The target is a MarR family transcriptional regulator from a Flavobacteriales bacterium.

Target sequence: MSEPKSPYCNCLYHAANAMARSISRLAEEEFAKADLVPTQAFILMSVINNPGITAGDIARQVELSPSNITRMLDKLEARDLVSRSTEGKLSRVYPTPASLQVEPLIKAAWGRMYARYSQMLGKENGAALAQDLTKASSMLDQQI

Starting minibinder: MKSLAERIKERIEEAQEEYPEETKKFKEEIGPKIFRVIDSIGEHLKNPEGRFRKLAKSLRKFGAKPIADAIEEVLEEAAQ

In silico complex, binder last:
Amino acid sequence: MSEPKSPYCNCLYHAANAMARSISRLAEEEFAKADLVPTQAFILMSVINNPGITAGDIARQVELSPSNITRMLDKLEARDLVSRSTEGKLSRVYPTPASLQVEPLIKAAWGRMYARYSQMLGKENGAALAQDLTKASSMLDQQI
Amino acid sequence: MKSLAERIKERIEEAQEEYPEETKKFKEEIGPKIFRVIDSIGEHLKNPEGRFRKLAKSLRKFGAKPIADAIEEVLEEAAQ
Repeated sequence: MSEPKSPYCNCLYHAANAMARSISRLAEEEFAKADLVPTQAFILMSVINNPGITAGDIARQVELSPSNITRMLDKLEARDLVSRSTEGKLSRVYPTPASLQVEPLIKAAWGRMYARYSQMLGKENGAALAQDLTKASSMLDQQI
Repeated sequence: MKSLAERIKERIEEAQEEYPEETKKFKEEIGPKIFRVIDSIGEHLKNPEGRFRKLAKSLRKFGAKPIADAIEEVLEEAAQ
């Protein structure tokens, strides 16, 4: 069933937040199959793709605050999905055998999320939207 | 001279040859990526021994005992 058209559909603030809620439901559904929330999956892929990545670089890659990343890393380490080493002021993050075993499930969940929204929106439309949102958010962040 | 990371990777390869059935799961599921982790530990940490010990512990938990043993043997040799 389709939802009624919103009177706020031309407001960027409303449309962006409505989109964020919609894509988050889809992502949460797919990554739950790997027993992860989407942010945990993104962090794990950053660590798996670049073992020894610093906590600061993870925060920059996933675009979350350093304090948020620290809390997420605490939870992932408690689950034996990452391991940290600190020398001086740098905290480096490594994957574990457990997170490497989970990696195929993360990739599968990512692929299913991509396939679902590409089918719903159209592959080219979905790609263009992601690019436009990334560009717009960067322009706003630089000027705000 | 061979770095600690290089010595560990060589010992792991020897363990895979010596214990092919016990190391099959490691080789098939995570082996190449663990080699990348070992390289990263060796490149980034001034004192990598503790990180390598934690890796061995994790590998033992994974069920790759000959791989964990290989790492610990090199670390023990290096401590002498």

Every structure and binding outcome here is a computational prediction, not a measurement.

## Mutant 1: K33E and V37F

Binder K33 lies against target L100 and forms a salt bridge with E103, close to K107. Binder V37, also in helix 2, rests on target P51 and P95. True or false: swapping both weakens predicted binding?

True, and greatly, so the starting design remains the current lead. No reliable bound arrangement emerges. E33 may repel target E103 and F37 may crowd the prolines, but this pair cannot separate the two effects.

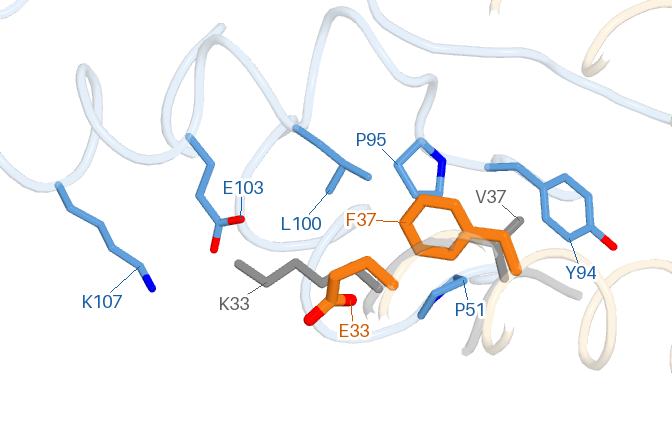
V37F and K33E near target P51, P95, L100 and E103, with old side chains gray, new ones orange and target residues blue. Here and below, any dashes link polar atoms that lie close in one sampled model; only those that persist from model to model count as bonds in the text.

## Mutant 2: K54H

Binder K54, in helix 3, only grazes target S83 and R84. Should I expect K54H to leave binding intact, or change it?

The prediction changes for the better, making this the current lead. H54 just brushes target D80 and S83, while binder V37 and L45 gain contact with target Y94. Removing a positive charge near R84 may help.

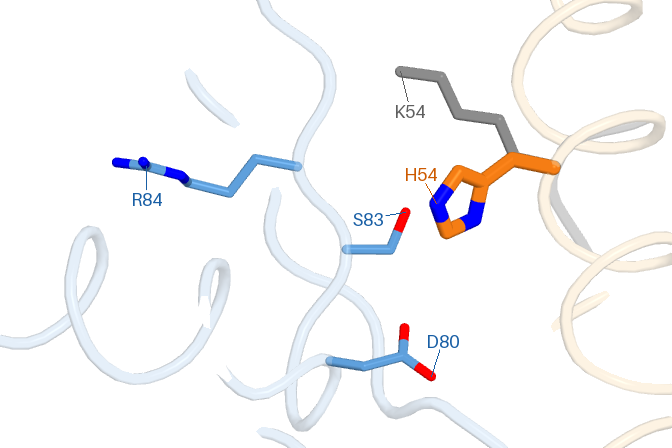
K54H beside target D80, S83 and R84.

## Mutant 3: S40D and K46V

Binder S40, in helix 2, touches target P51 and hydrogen-bonds to its backbone. Binder loop residue K46 bonds to target E87 through its own backbone. What is the verdict on S40D with K46V?

Detrimental in the prediction, so neither is kept. V46 retains the backbone bond. D40 trades P51 for contact and a hydrogen bond with target Y94, which binder L45 and R51 no longer touch. Aspartate may disturb packing around that ring, though K46V could also contribute.

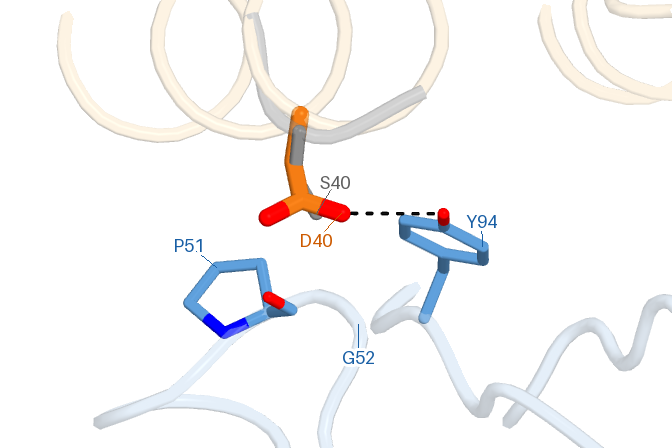
S40D beside target P51, G52 and Y94.

## Mutant 4: L45T and K61Y

Binder loop residue L45 lies across target S85, E87 and Y94, while binder K61, in helix 3, hardly reaches target D80. True or false: L45T with K61Y makes a weaker binder?

True: predicted binding is far weaker, and the current lead stays. T45 only skims its three partners, and Y61 finds no lasting contact. Threonine is probably too short and polar to replace leucine here, although neither swap is tested alone.

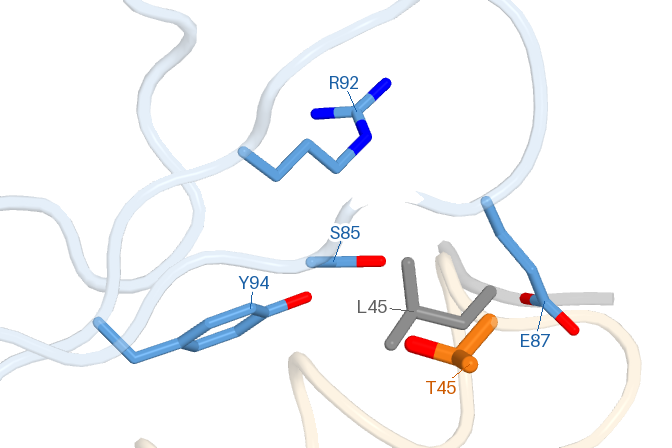
L45T beside target S85, E87, R92 and Y94.

## Mutant 5: M1S

Binder M1, at the start of the chain, has no stable contact with the target. Should I expect M1S to preserve binding, or alter it?

The prediction alters greatly for the worse, and M1 stays. S1 makes no stable contact either. Binder V37 and L45 lose target Y94, and binder E29 gains a hydrogen bond to target Q101, but the contacts do not explain how this distant swap acts.

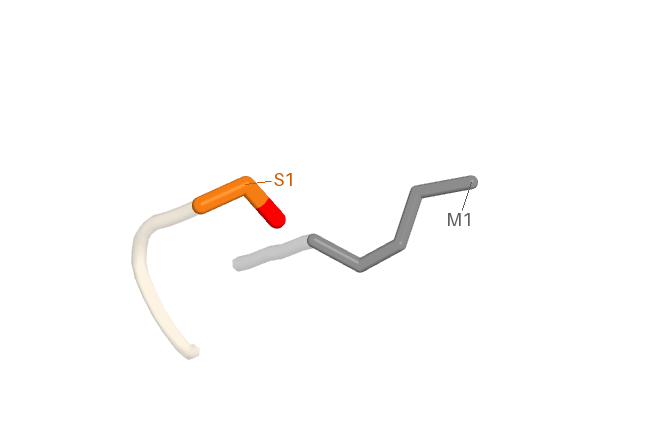
M1S, with no target residue close enough to draw.

## Mutant 6: V37W and H54T

Binder V37 nestles among target P51, Y94 and P95, and binder H54 lightly touches target D80 and S83. What is the verdict on V37W with H54T?

Strongly detrimental to predicted binding, so both are dropped. The binder has no convincing placement on the target. Tryptophan may be too large for valine's space, though H54T could share the blame.

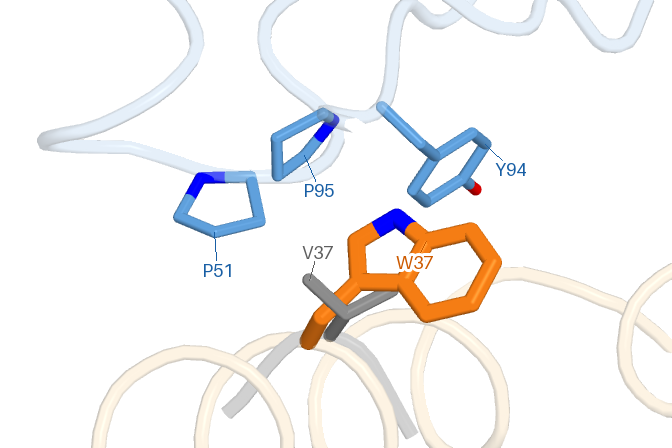
V37W beside target P51, Y94 and P95.

## Mutant 7: L45I

Binder L45 spans target strand residues S85, E87 and Y94. True or false: L45I alone weakens predicted binding?

True, so leucine stays. I45 holds only E87, and binder N47 loses its backbone hydrogen bond to that residue. Isoleucine matches leucine in size but, like threonine, branches next to the backbone, which may suit this loop poorly.

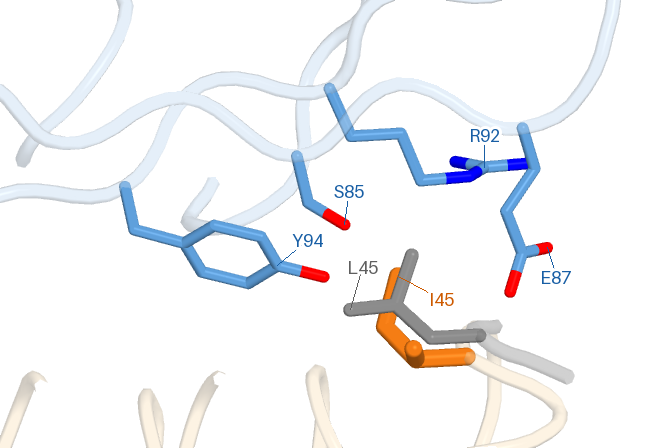
L45I beside target S85, E87, R92 and Y94.

## Mutant 8: V37F

Binder V37 sits against target P51, Y94 and P95. Should I expect V37F on its own to leave binding intact, or change it?

Expect a large predicted change for the worse, which leaves the current lead in place. Again no dependable complex appears. This swap is enough to do the damage, probably because an aromatic ring cannot fit where helix 2 runs so close to the target.

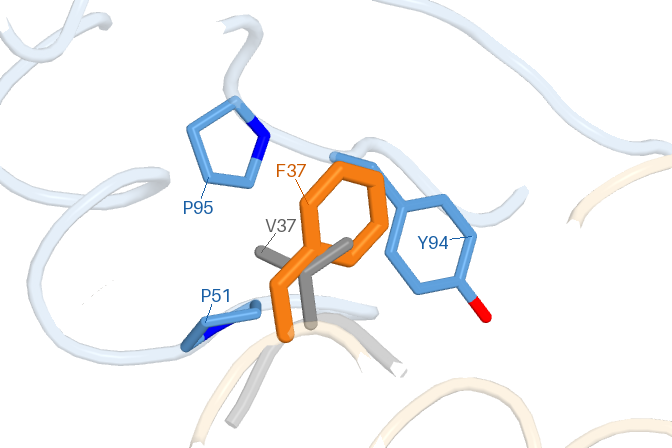
V37F beside target P51, Y94 and P95.

## Mutant 9: H44N

Binder H44, at the end of helix 2, leans on target R92. What is the verdict on H44N?

Beneficial in the prediction, and it joins K54H in the current lead. N44 still touches R92. Binder H54 now hydrogen-bonds to target S83, binder L55 reaches target P97, and binder R51 shifts its packing from target Y94 to S85. The smaller side chain may let helix 3 settle differently.

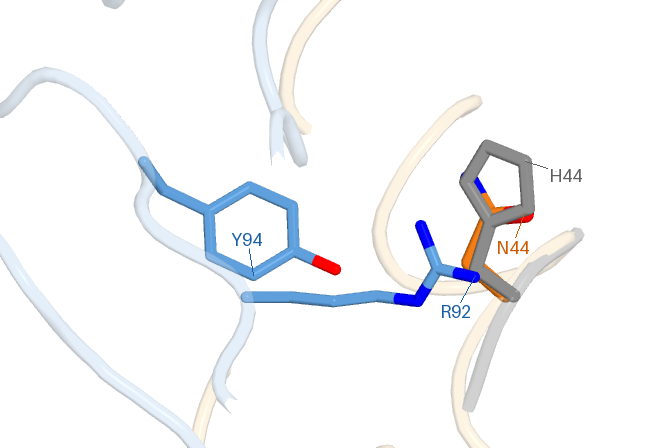
H44N beside target R92 and Y94.

## Mutant 10: K46N and L55V

Binder K46 makes its backbone bond to target E87, and binder L55, in helix 3, touches target P97. True or false: K46N with L55V weakens binding?

True: the modelled loss is large, and neither is kept. N46 preserves the bond, but V55 falls short of the target and binder L45 loses target Y94. Lost nonpolar contact is a plausible cause, though removing lysine's charge near E87 may also matter.

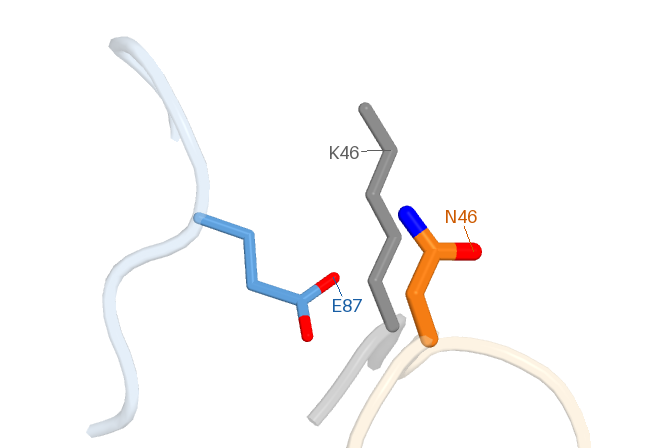
K46N beside target E87.

## Mutant 11: I34Q

Binder I34, in helix 2, presses against target P97 and L100. Should I expect binding to stay the same with I34Q, or change?

It is predicted to become far worse, so the swap is dropped. No credible binding position remains. Glutamine probably puts a polar amide against a nonpolar patch that offers it no hydrogen-bond partner.

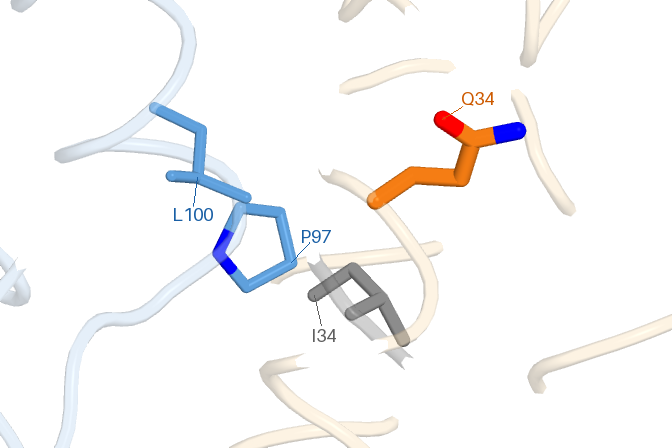
I34Q beside target P97 and L100.

## Mutant 12: L45I and F62W

Binder L45 covers target S85, E87 and Y94, and binder F62, in helix 3, covers target P97 and Q101. What is the verdict on L45I with F62W?

Detrimental by prediction, and the current lead holds. W62 keeps both partners and adds a hydrogen bond to Q101. However, I45 loses S85, binder H54 loses its bond to target S83, and binder L55 leaves P97. L45I was already unfavorable alone, so tryptophan's own effect is unclear.

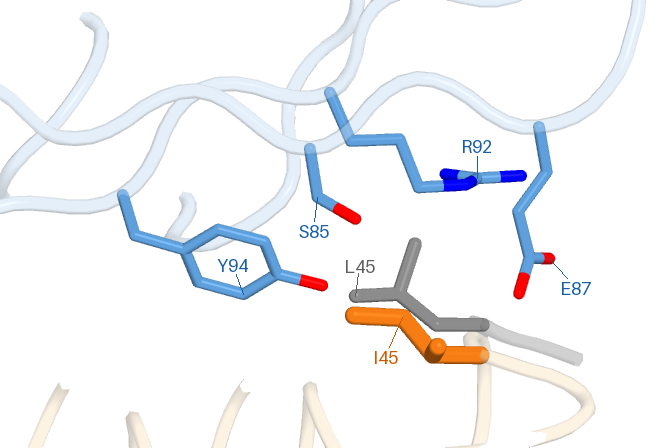
L45I beside target S85, E87, R92 and Y94.

## Mutant 13: K25H and V37L

Binder K25, in helix 2, makes glancing contact with target Q101, while binder V37 meets target P51, Y94 and P95. True or false: K25H with V37L weakens predicted binding?

True, by a wide margin, so both are discarded. H25 has no persistent contact. L37 keeps the prolines but loses Y94, and binder S40 lets go of P51. Even leucine may be too bulky here, although K25H is not tested separately.

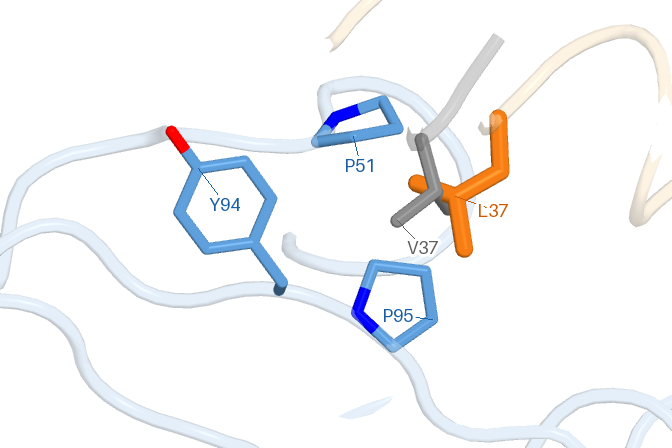
V37L beside target P51, Y94 and P95.

## Mutant 14: I34V and S40A

Binder I34 contacts target P97 and L100, and binder S40 touches target P51 and bonds to its backbone. Should I expect I34V with S40A to leave binding intact, or change it?

The prediction improves, and both enter the current lead. V34 only grazes L100. A40 gives up the hydrogen bond but fits against P51 and target Y94, and binder K33 now packs against target E103. Smaller nonpolar side chains may seat helix 2 more comfortably, though neither swap can be credited alone.

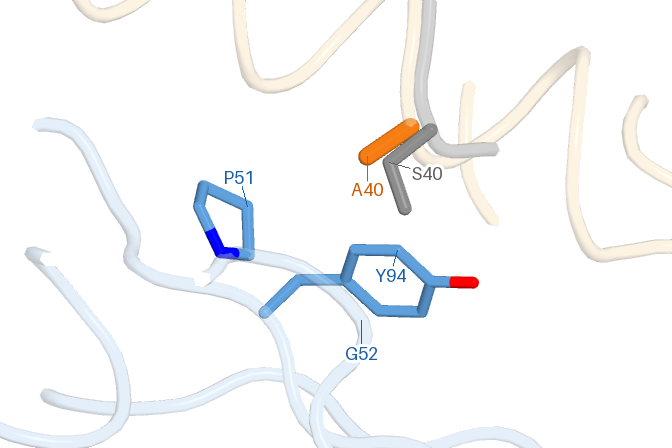
S40A beside target P51, G52 and Y94.

## Mutant 15: R51Q

Binder R51, in helix 3, hydrogen-bonds to target S83 and the backbone of R84, and lies against S85. What is the verdict on R51Q?

Neutral: predicted binding barely shifts, and R51 stays. Q51 keeps both bonds, adds one to S85 and touches target Y94, which binder A40 loses. Hydrogen bonding seems to matter more here than positive charge.

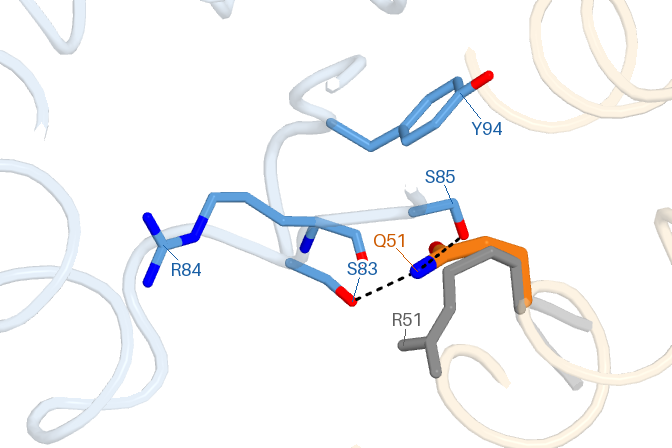
R51Q beside target S83, R84, S85 and Y94.

## Mutant 16: S58T

Binder S58, in helix 3, hydrogen-bonds to target D80 and touches P97. True or false: S58T makes a weaker binder?

True: predicted binding falls sharply, so serine stays. T58 keeps P97 but loses the bond to D80. Its extra methyl group may turn the hydroxyl away in a tight space.

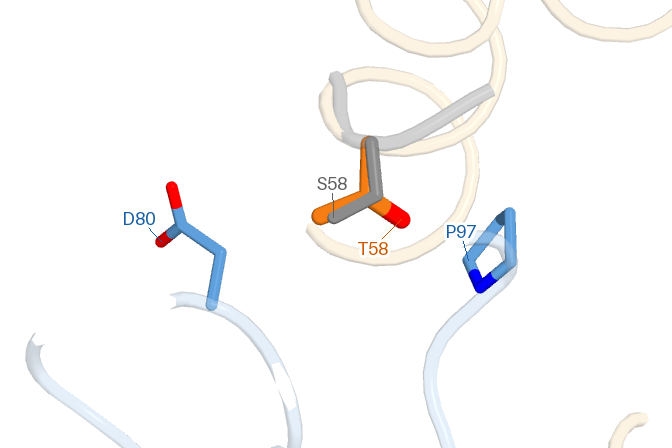
S58T beside target D80 and P97.

## The resulting design

The best design is mutant 14, carrying I34V, S40A, H44N and K54H. It is predicted to bind far better than the starting design, with a confidently modelled interface.

Final sequence: MKSLAERIKERIEEAQEEYPEETKKFKEEIGPKVFRVIDAIGENLKNPEGRFRHLAKSLRKFGAKPIADAIEEVLEEAAQ

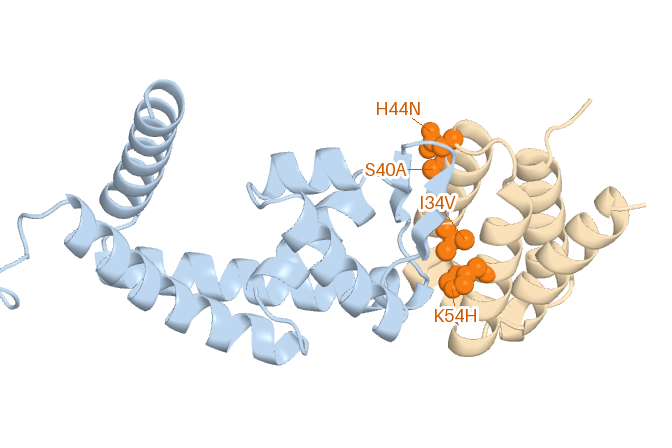
The final complex, with the target pale blue, the binder pale orange and side chains that differ from the start as orange spheres.

## What this target wants

The predictions favor compact nonpolar side chains along binder helix 2: valine at 37 and alanine at 40 against target P51, Y94 and P95, and valine at 34 near L100. Binder I30, L55, L59 and F62 cover target P97, I41 rests on Y94, and K33 pairs with E103, though none of these positions is tested alone.

Along the target's strands, they favor binder N44 against R92 and L45 across S85, E87 and Y94, with the backbone of binder positions 46 and 47 bonding to E87. Helix 3 supplies further hydrogen bonds: arginine or glutamine at 51 and histidine at 54 for target S83, and serine at 58 for target D80.

The predictions argue against extra bulk at binder position 37, glutamine at 34, branching next to the backbone at 45 or 58, and serine at 1, despite its distance from the target. Aspartate at 40 and valine at 55 are also suspect, though each appears only alongside another swap.